Side-chain recognition of a long-chain-fatty-acid–CoA ligase by a minibinder

The target was a long-chain-fatty-acid–CoA ligase from an Ectothiorhodospiraceae bacterium, possibly a single domain of the enzyme. Its site combined exposed aromatic rings, a helical surface, accessible backbone and several lysines. The binder was a helical protein of 79 residues. Nothing was assayed; all structures and binding effects were model predictions.

Target sequence: MTADGYTKIVDRKKDMILVSGFNVYPNEIEEVIASHPGVLECAVIGVDDAKSGEAVKAFIVRKDQNLAAEDVIKFCGTQLTAYKVPKQIEFRTGLPKTNVGKILRRELRDEKKAAAA

Starting binder: NNDEKEEAAYELVYHVKRFLENEPDDPYFEIMIEIFIDQIEDFLEELDDDPDEDDKYLTYLLEEALRELQEALKKIKSQ

In silico complex, binder last:
């Protein structure tokens, strides 16, 4: 069980997203998205982007099936500086996890690299 | 803290300009413009509430970015 005060404060440097030279940390964005009442769970990664180096991508499992990407973006805009707001959003029915239920960002990154190749 | 405020303002203005230059085909372009406008207006209101002579240049940069965003929004809505 992750304690919000312990583990969410620190994100790893290797998970950091570099958007136009600015550091963006997935955990900060995941916490905002997960606070939306229509979101069951989410994961955030960086994906390669020709113009900004990396872009923020969110994978979201919905509680509310009517939740649209625009709703998430607007919600994030109320709580995050605009450049940290994810503009790539993929809705899914589930996220890859370890045997103990920890979300595997590496598998999501590998998935996107394979698709882009 | 004036240094943190100044840095935040420069970051916001920088990303407005990068966004307008590089992202006109972004499917969320209009929504992102509205988010930027809201955040700049909040920043300008905060500066007006606590005036400081050193903020004149920041205000100028923020107002210039705001005008660019408003112009972009007008173009979208007129199409």
């Amino acid at each position: 069980m992750t304690a919000d005060g312990y583990t969410k404060i620190v994100d790893r440097k290797k998970d950091m997203i570099l958007v136009s030279g600015f550091n963006v940390y997935p955990n900060e964005i995941e916490e905002v998205i997960a606070s939306h009442p229509g979101v069951l769970e989410c994961a955030v990664i960086g994906v390669d982007d020709a113009k900004s180096g990396e872009a923020v991508k969110a994978f979201i499992v919905r509680k509310d099936q009517n939740l649209a990407a625009e709703d998430v973006i607007k919600f994030c805009g109320t709580q995050l500086t605009a450049y940290k707001v994810p503009k790539q959003i993929e809705f899914r029915t589930g996220l890859p996890k370890t045997n103990v239920g920890k979300i595997l960002r590496r598998e999501l990154r590998d998935e996107k690299k394979a698709a882009a190749a | 803290n004036n240094d943190e405020k100044e840095e935040a303002a420069y970051e916001l203005v920088y990303h407005v300009k990068r966004f307008l230059e590089n992202e006109p085909d972004d499917p969320y372009f209009e929504i992102m413009i509205e988010i930027f406008i809201d955040q700049i207006e909040d920043f300008l209101e905060e500066l007006d509430d606590d005036p400081d002579e050193d903020d004149k240049y920041l205000t100028y940069l923020l107002e210039e970015a705001l005008r660019e965003l408003q112009e972009a929004l007008k173009k979208i809505k007129s199409q």

The binder's first helix lay against target F22 and Y83, the following loop against target K87, and the second helix along target E70 to A82. Each candidate was compared with the parent sequence, the best design up to that point. Residues below belong to the binder unless marked as the target's.

The F19A/D26E/Q39E candidate, built from the starting binder, was predicted to be the weaker of the two. Positions 19 and 26 lost their packing against target K87, although E23 gained a salt bridge to it. Q39 had hydrogen-bonded to the backbone of target G77, L80 and A82; glutamate kept only the A82 bond, plausibly because a carboxylate cannot donate hydrogen bonds.

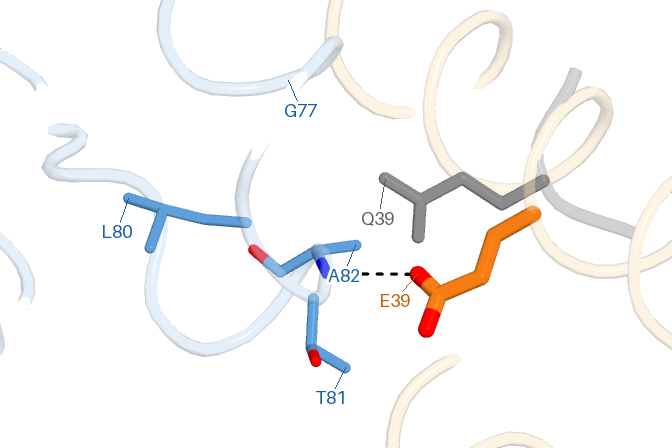
Q39E beside target G77, L80, T81 and A82, with the old side chain gray, the new one orange and target residues blue. Here and below, any dashes link polar atoms that lie close in one sampled model; the description keeps to bonds found in a majority of the models.

E11W/D26Y/M32L/Q39S likely disfavored complex formation severely, and no reliable complex was modelled. M32 had lain against target A82, V85 and K87. Branched leucine might fit there poorly, and serine was probably too short to replace Q39.

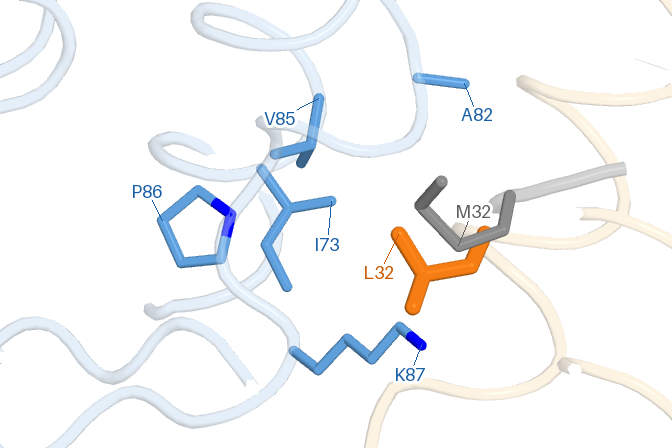
M32L among target I73, A82, V85, P86 and K87.

Carrying F19L/F36E/Q39V, the binder was predicted to bind much less readily, with no dependable placement. Valine lacked the hydrogen-bonding amide of Q39, while glutamate put a charge where F36 had covered nonpolar target A82.

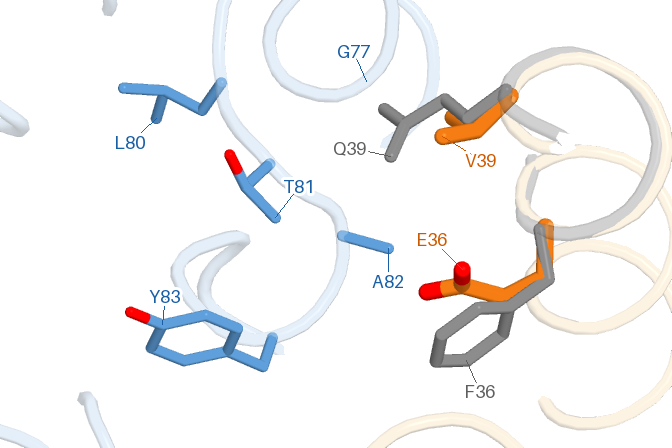
Q39V and F36E, overlaid on the parent pose, near target G77, L80, T81, A82 and Y83.

For Y14E/D26L/Y28K, predicted affinity was far below the parent's, and the binding geometry was uncertain. Y28 had spread across target A69, E70, I73 and K87. Lysine removed that broad ring and may have been repelled by target K87, especially without the neighboring acid D26.

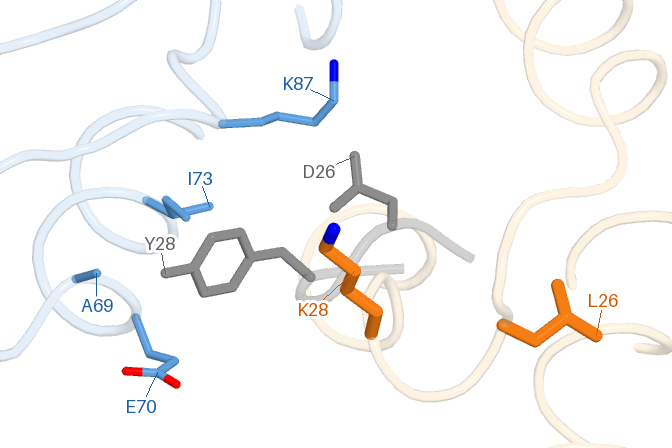
Y28K and D26L, overlaid on the parent pose, near target A69, E70, I73 and K87.

With E11D/R18F/E23M/P51G in place, predicted binding was stronger, and this became the parent sequence. F18 traded arginine's hydrogen bond to the target K51 backbone for packing on target S20 and S52. M23 packed on target K51 and removed a negative charge near target D49, probably easing repulsion. D11 still touched target F22, G51 made no lasting contact, and Y28 left target A69.

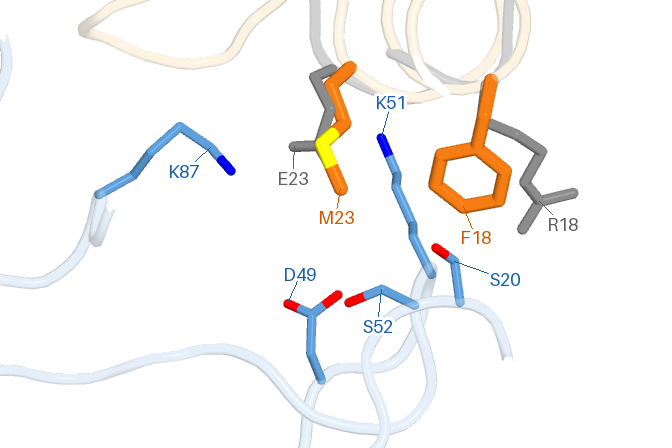
R18F and E23M with target S20, D49, K51, S52 and K87.

When L12Q/F19Y/M23L/Q39N was introduced, predicted binding was greatly weakened, and no convincing pose emerged. Asparagine kept the amide of Q39 but was one methylene shorter, perhaps too short to reach the target backbone. The accompanying replacements could equally have contributed.

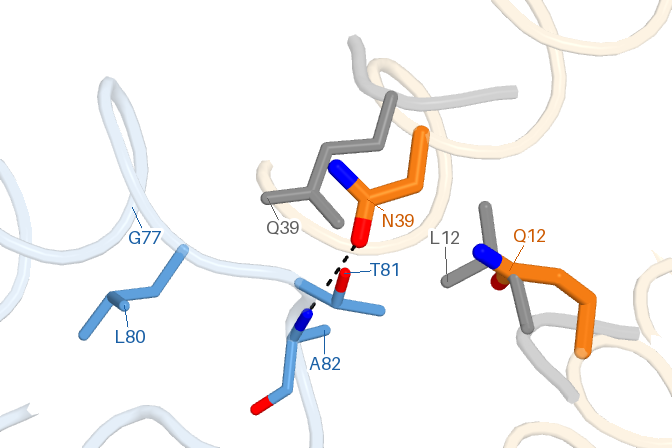
Q39N and L12Q near target G77, L80, T81 and A82.

The L12F/H15M/N22E/I35L candidate was modelled as a weaker binder than its parent. F12 gained packing on target T81, and E22 kept the backbone bond to target K51. However, M15 lost histidine's hydrogen bond to target S20, and L35 retained target G77 but not I73 or A82, suggesting that isoleucine's branching fitted better.

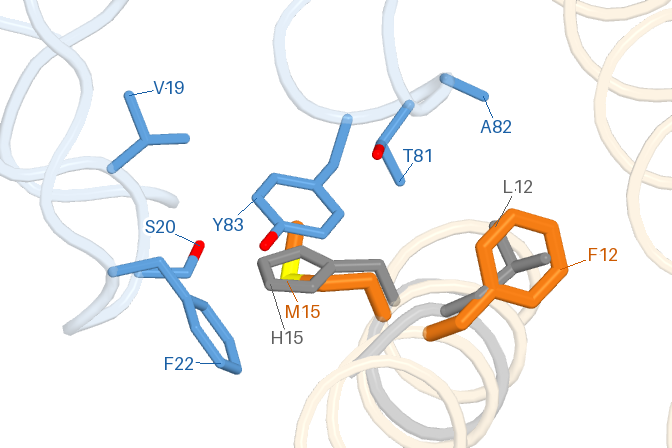
H15M and L12F with target V19, S20, F22, T81, A82 and Y83.

A8E/Y14E/H15F likely favored complex formation and was carried forward. E8 reached target T81 with a hydrogen bond where alanine had made no lasting contact, and L12 settled against the same threonine. F15 gave up the bond to target S20 but packed on target F22, A82 and Y83, an environment suited to an aromatic ring. E14 still touched target F22, while I35 left target A82. Y14E was evidently tolerable in this combination.

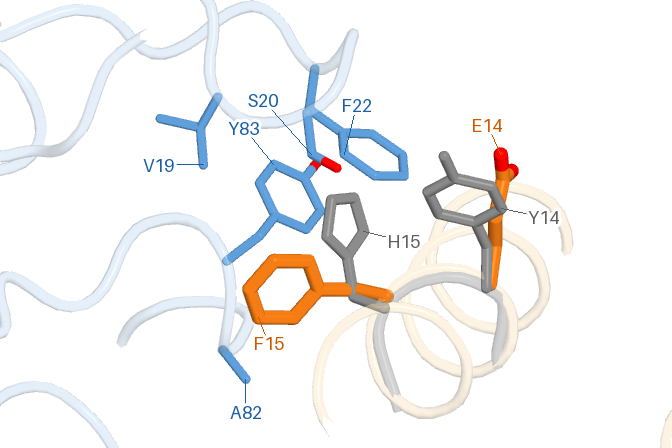
H15F and Y14E with target V19, S20, F22, A82 and Y83.

Bearing D11E/F19H/D26A/Y28I, the binder was expected to bind much less readily. A26 lost target K87, I28 lost target E70, and F18 left target S20, K51 and S52. H19 shifted from target K87 to S20 and F22. New interactions, including a hydrogen bond from E11 to target Y83 and a salt bridge from D25 to target K51, apparently did not compensate.

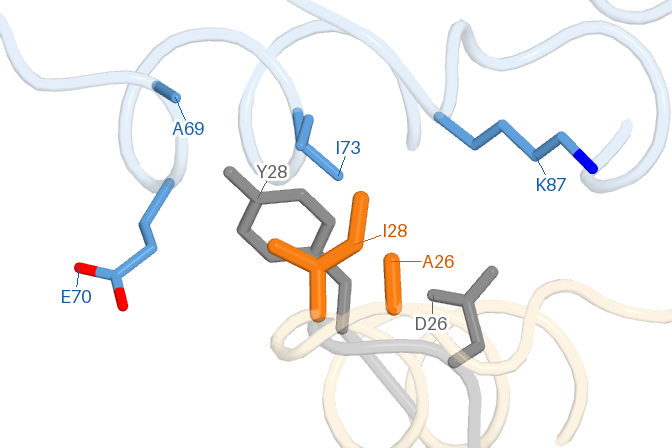
Y28I and D26A near target A69, E70, I73 and K87.

For I31L/D42Q/I76H, predicted affinity was higher, making it the new parent. L31 kept target E70 and K74 and added target I73, a plausible hydrophobic gain, although M32 left target A82. Positions 42 and 76 had no persistent target contact, but indirect contributions could not be excluded.

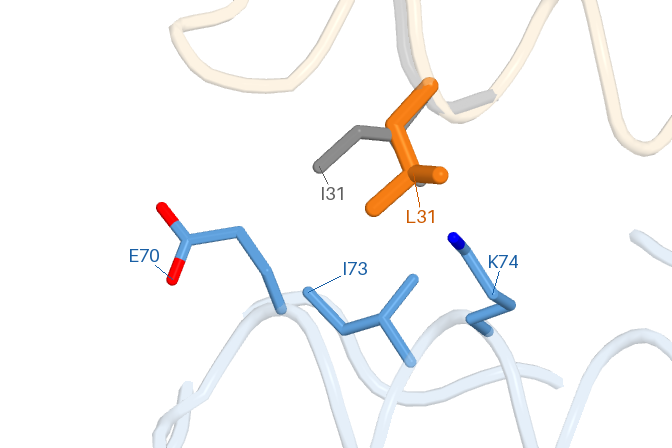
I31L against target E70, I73 and K74.

With L12K/D26N/L31I in place, modelled binding was far weaker and lacked a trustworthy pose. Isoleucine had served at position 31 in earlier parents, so its return seemed an insufficient explanation. Losing leucine against target T81, or the negative charge beside target K87, may have mattered more.

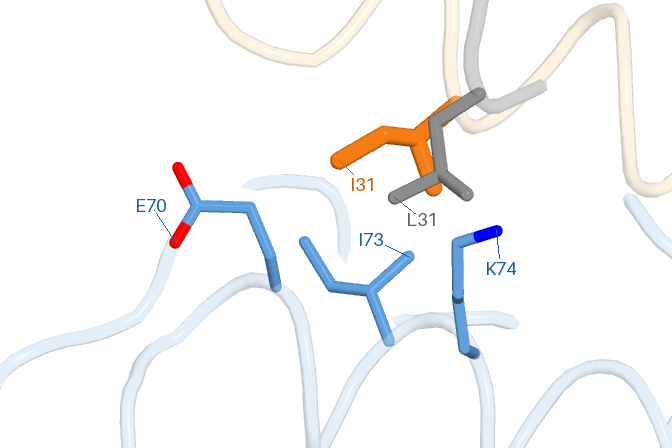
L31I near target E70, I73 and K74.

Introducing L12I/I35L/Q39A sharply weakened predicted binding, leaving no well-defined complex. Alanine could not reproduce the hydrogen bonds of Q39, while the swaps between isomers altered the shapes that had met target T81, I73 and G77.

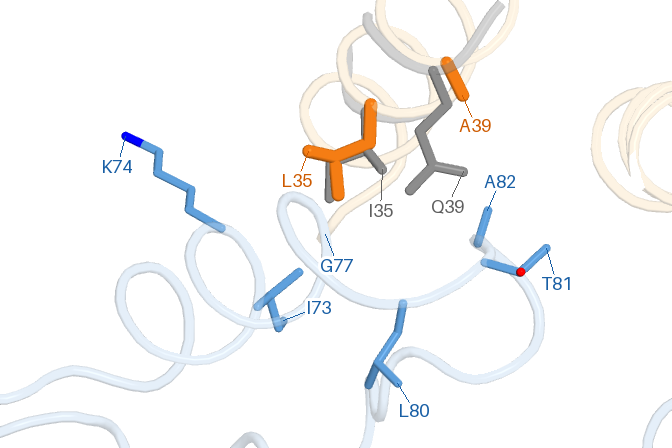
I35L and Q39A near target I73, K74, G77, L80, T81 and A82.

The E8Y/D11N/N22D candidate was computed to bind more weakly than its parent. Y8 packed on target T81 without glutamate's hydrogen bond. N11 added target Y83, D22 kept the backbone bond to target K51, and target A82 exchanged F15 for M32. These contacts did not single out a cause.

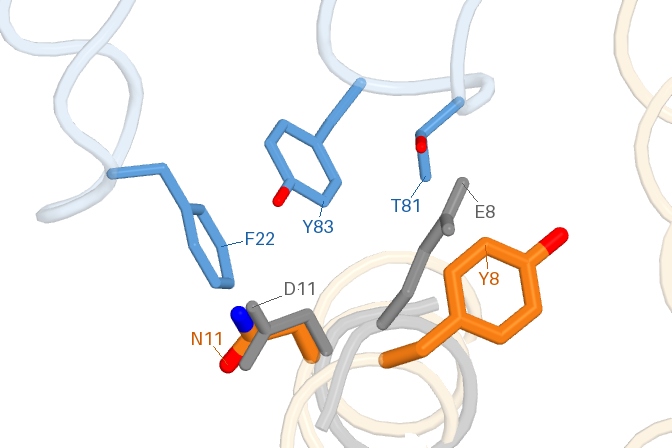
D11N and E8Y with target F22, T81 and Y83.

E8W/N22R likely disfavored complex formation. W8 both packed on and hydrogen-bonded to target T81, and R22 retained the backbone bond to target K51, so the contacts left the decline unexplained. Charge was a possibility, since an acid was removed and a base added at a lysine-rich site.

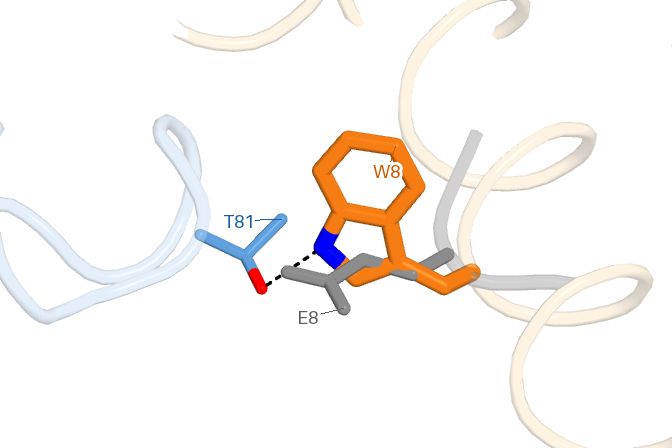
E8W beside target T81.

Given E8K/F15L/I35R, the binder was predicted to bind far less readily and found no credible placement. The replacements reversed the charge at position 8, removed the ring between target F22 and Y83, and put a long cation where isoleucine had fitted against target I73 and G77.

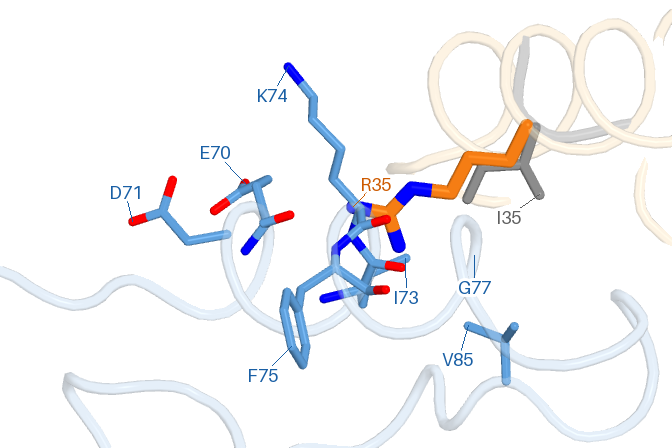
I35R, overlaid on the parent pose, among target E70, D71, I73, K74, F75, G77 and V85.

For D11V/Y28R/Q39V, computed affinity was much lower, and the pose was unresolved. Position 39 again lost its amide, and position 28 again presented a positive charge near target K87. Either could have been damaging.

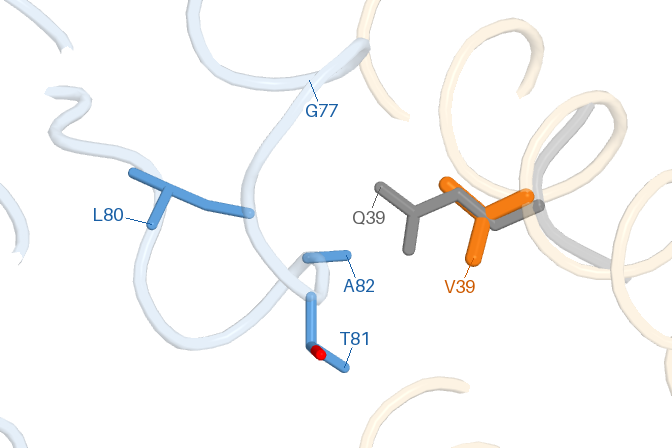
Q39V, overlaid on the parent pose, near target G77, L80, T81 and A82.

With F36M/Y60R in place, predicted binding was stronger, and both replacements were retained. M36 packed on target A82 as phenylalanine had, and M32 regained that contact, perhaps because flexible methionine left it more room. R60, in the third helix, made no lasting target contact, and its contribution was not separated.

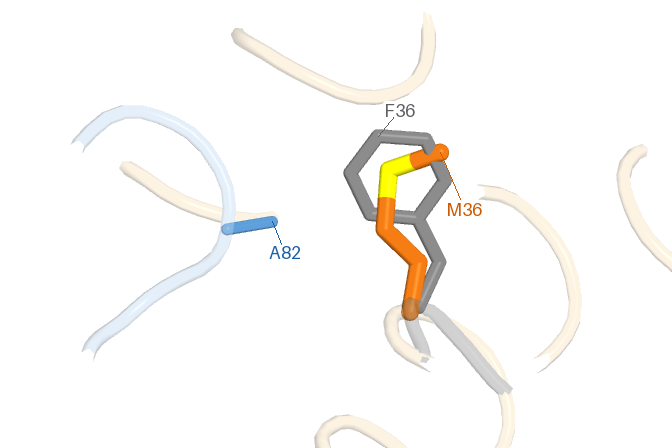
F36M beside target A82.

When P24R/Y57R/K74R was introduced, predicted binding was essentially unchanged, and the parent was kept. None of these binder positions held a persistent target contact before or after, consistent with their tolerance of arginine.

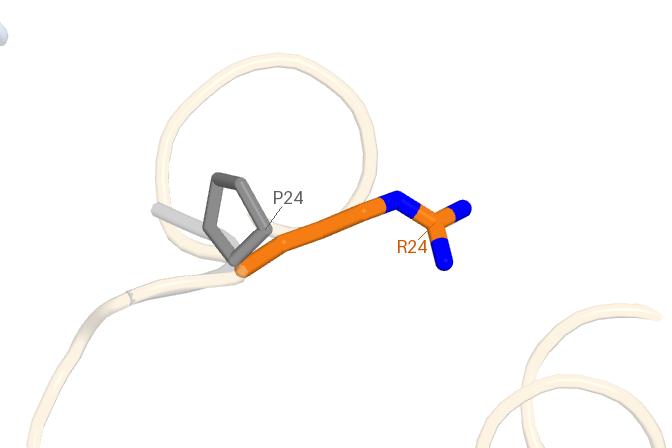
P24R, with no target residue close enough to be drawn.

The best design was therefore the F36M/Y60R candidate, which also carried E11D/R18F/E23M/P51G, A8E/Y14E/H15F and I31L/D42Q/I76H. It was predicted to bind far better than the starting binder, with a confidently modelled interface in which E8 also formed a salt bridge to target K84.

Final binder: NNDEKEEEAYDLVEFVKFFLENMPDDPYFELMIEIMIDQIEQFLEELDDDGDEDDKYLTRLLEEALRELQEALKKHKSQ

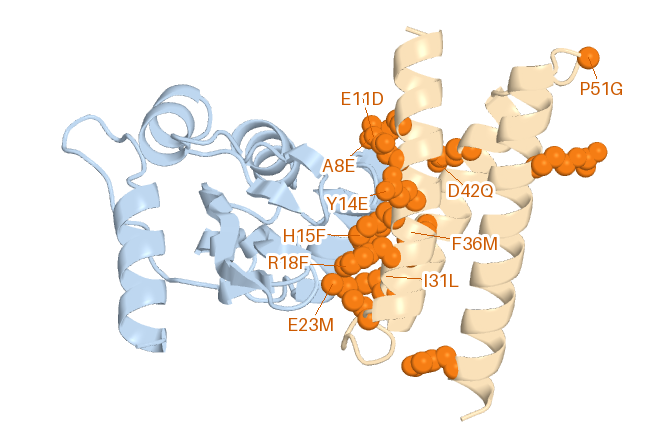
The final complex, with the target pale blue, the binder pale orange and side chains differing from the start shown as orange spheres.

The predictions favored glutamine at position 39, bonding to the backbone of target G77, L80 and A82, and a nonpolar face around it: L31 and I35 on target I73, M32 and M36 on target A82, and L12 on target T81. They favored aromatic rings at position 15 against target F22 and Y83, at 18 against target S20, K51 and S52, and at 28 against target I73 and K87. Acids suited position 8, near target T81 and K84, and position 26, beside target K87, while N22 held target K51 through a backbone bond.

The predictions argued against shortening Q39 or removing its amide, replacing F19, D26 or I35, keeping an acid at position 23 near target D49, and placing cations at 8, 12, 22, 28 or 35. Because replacements always came in groups, each preference remained an inference from combinations.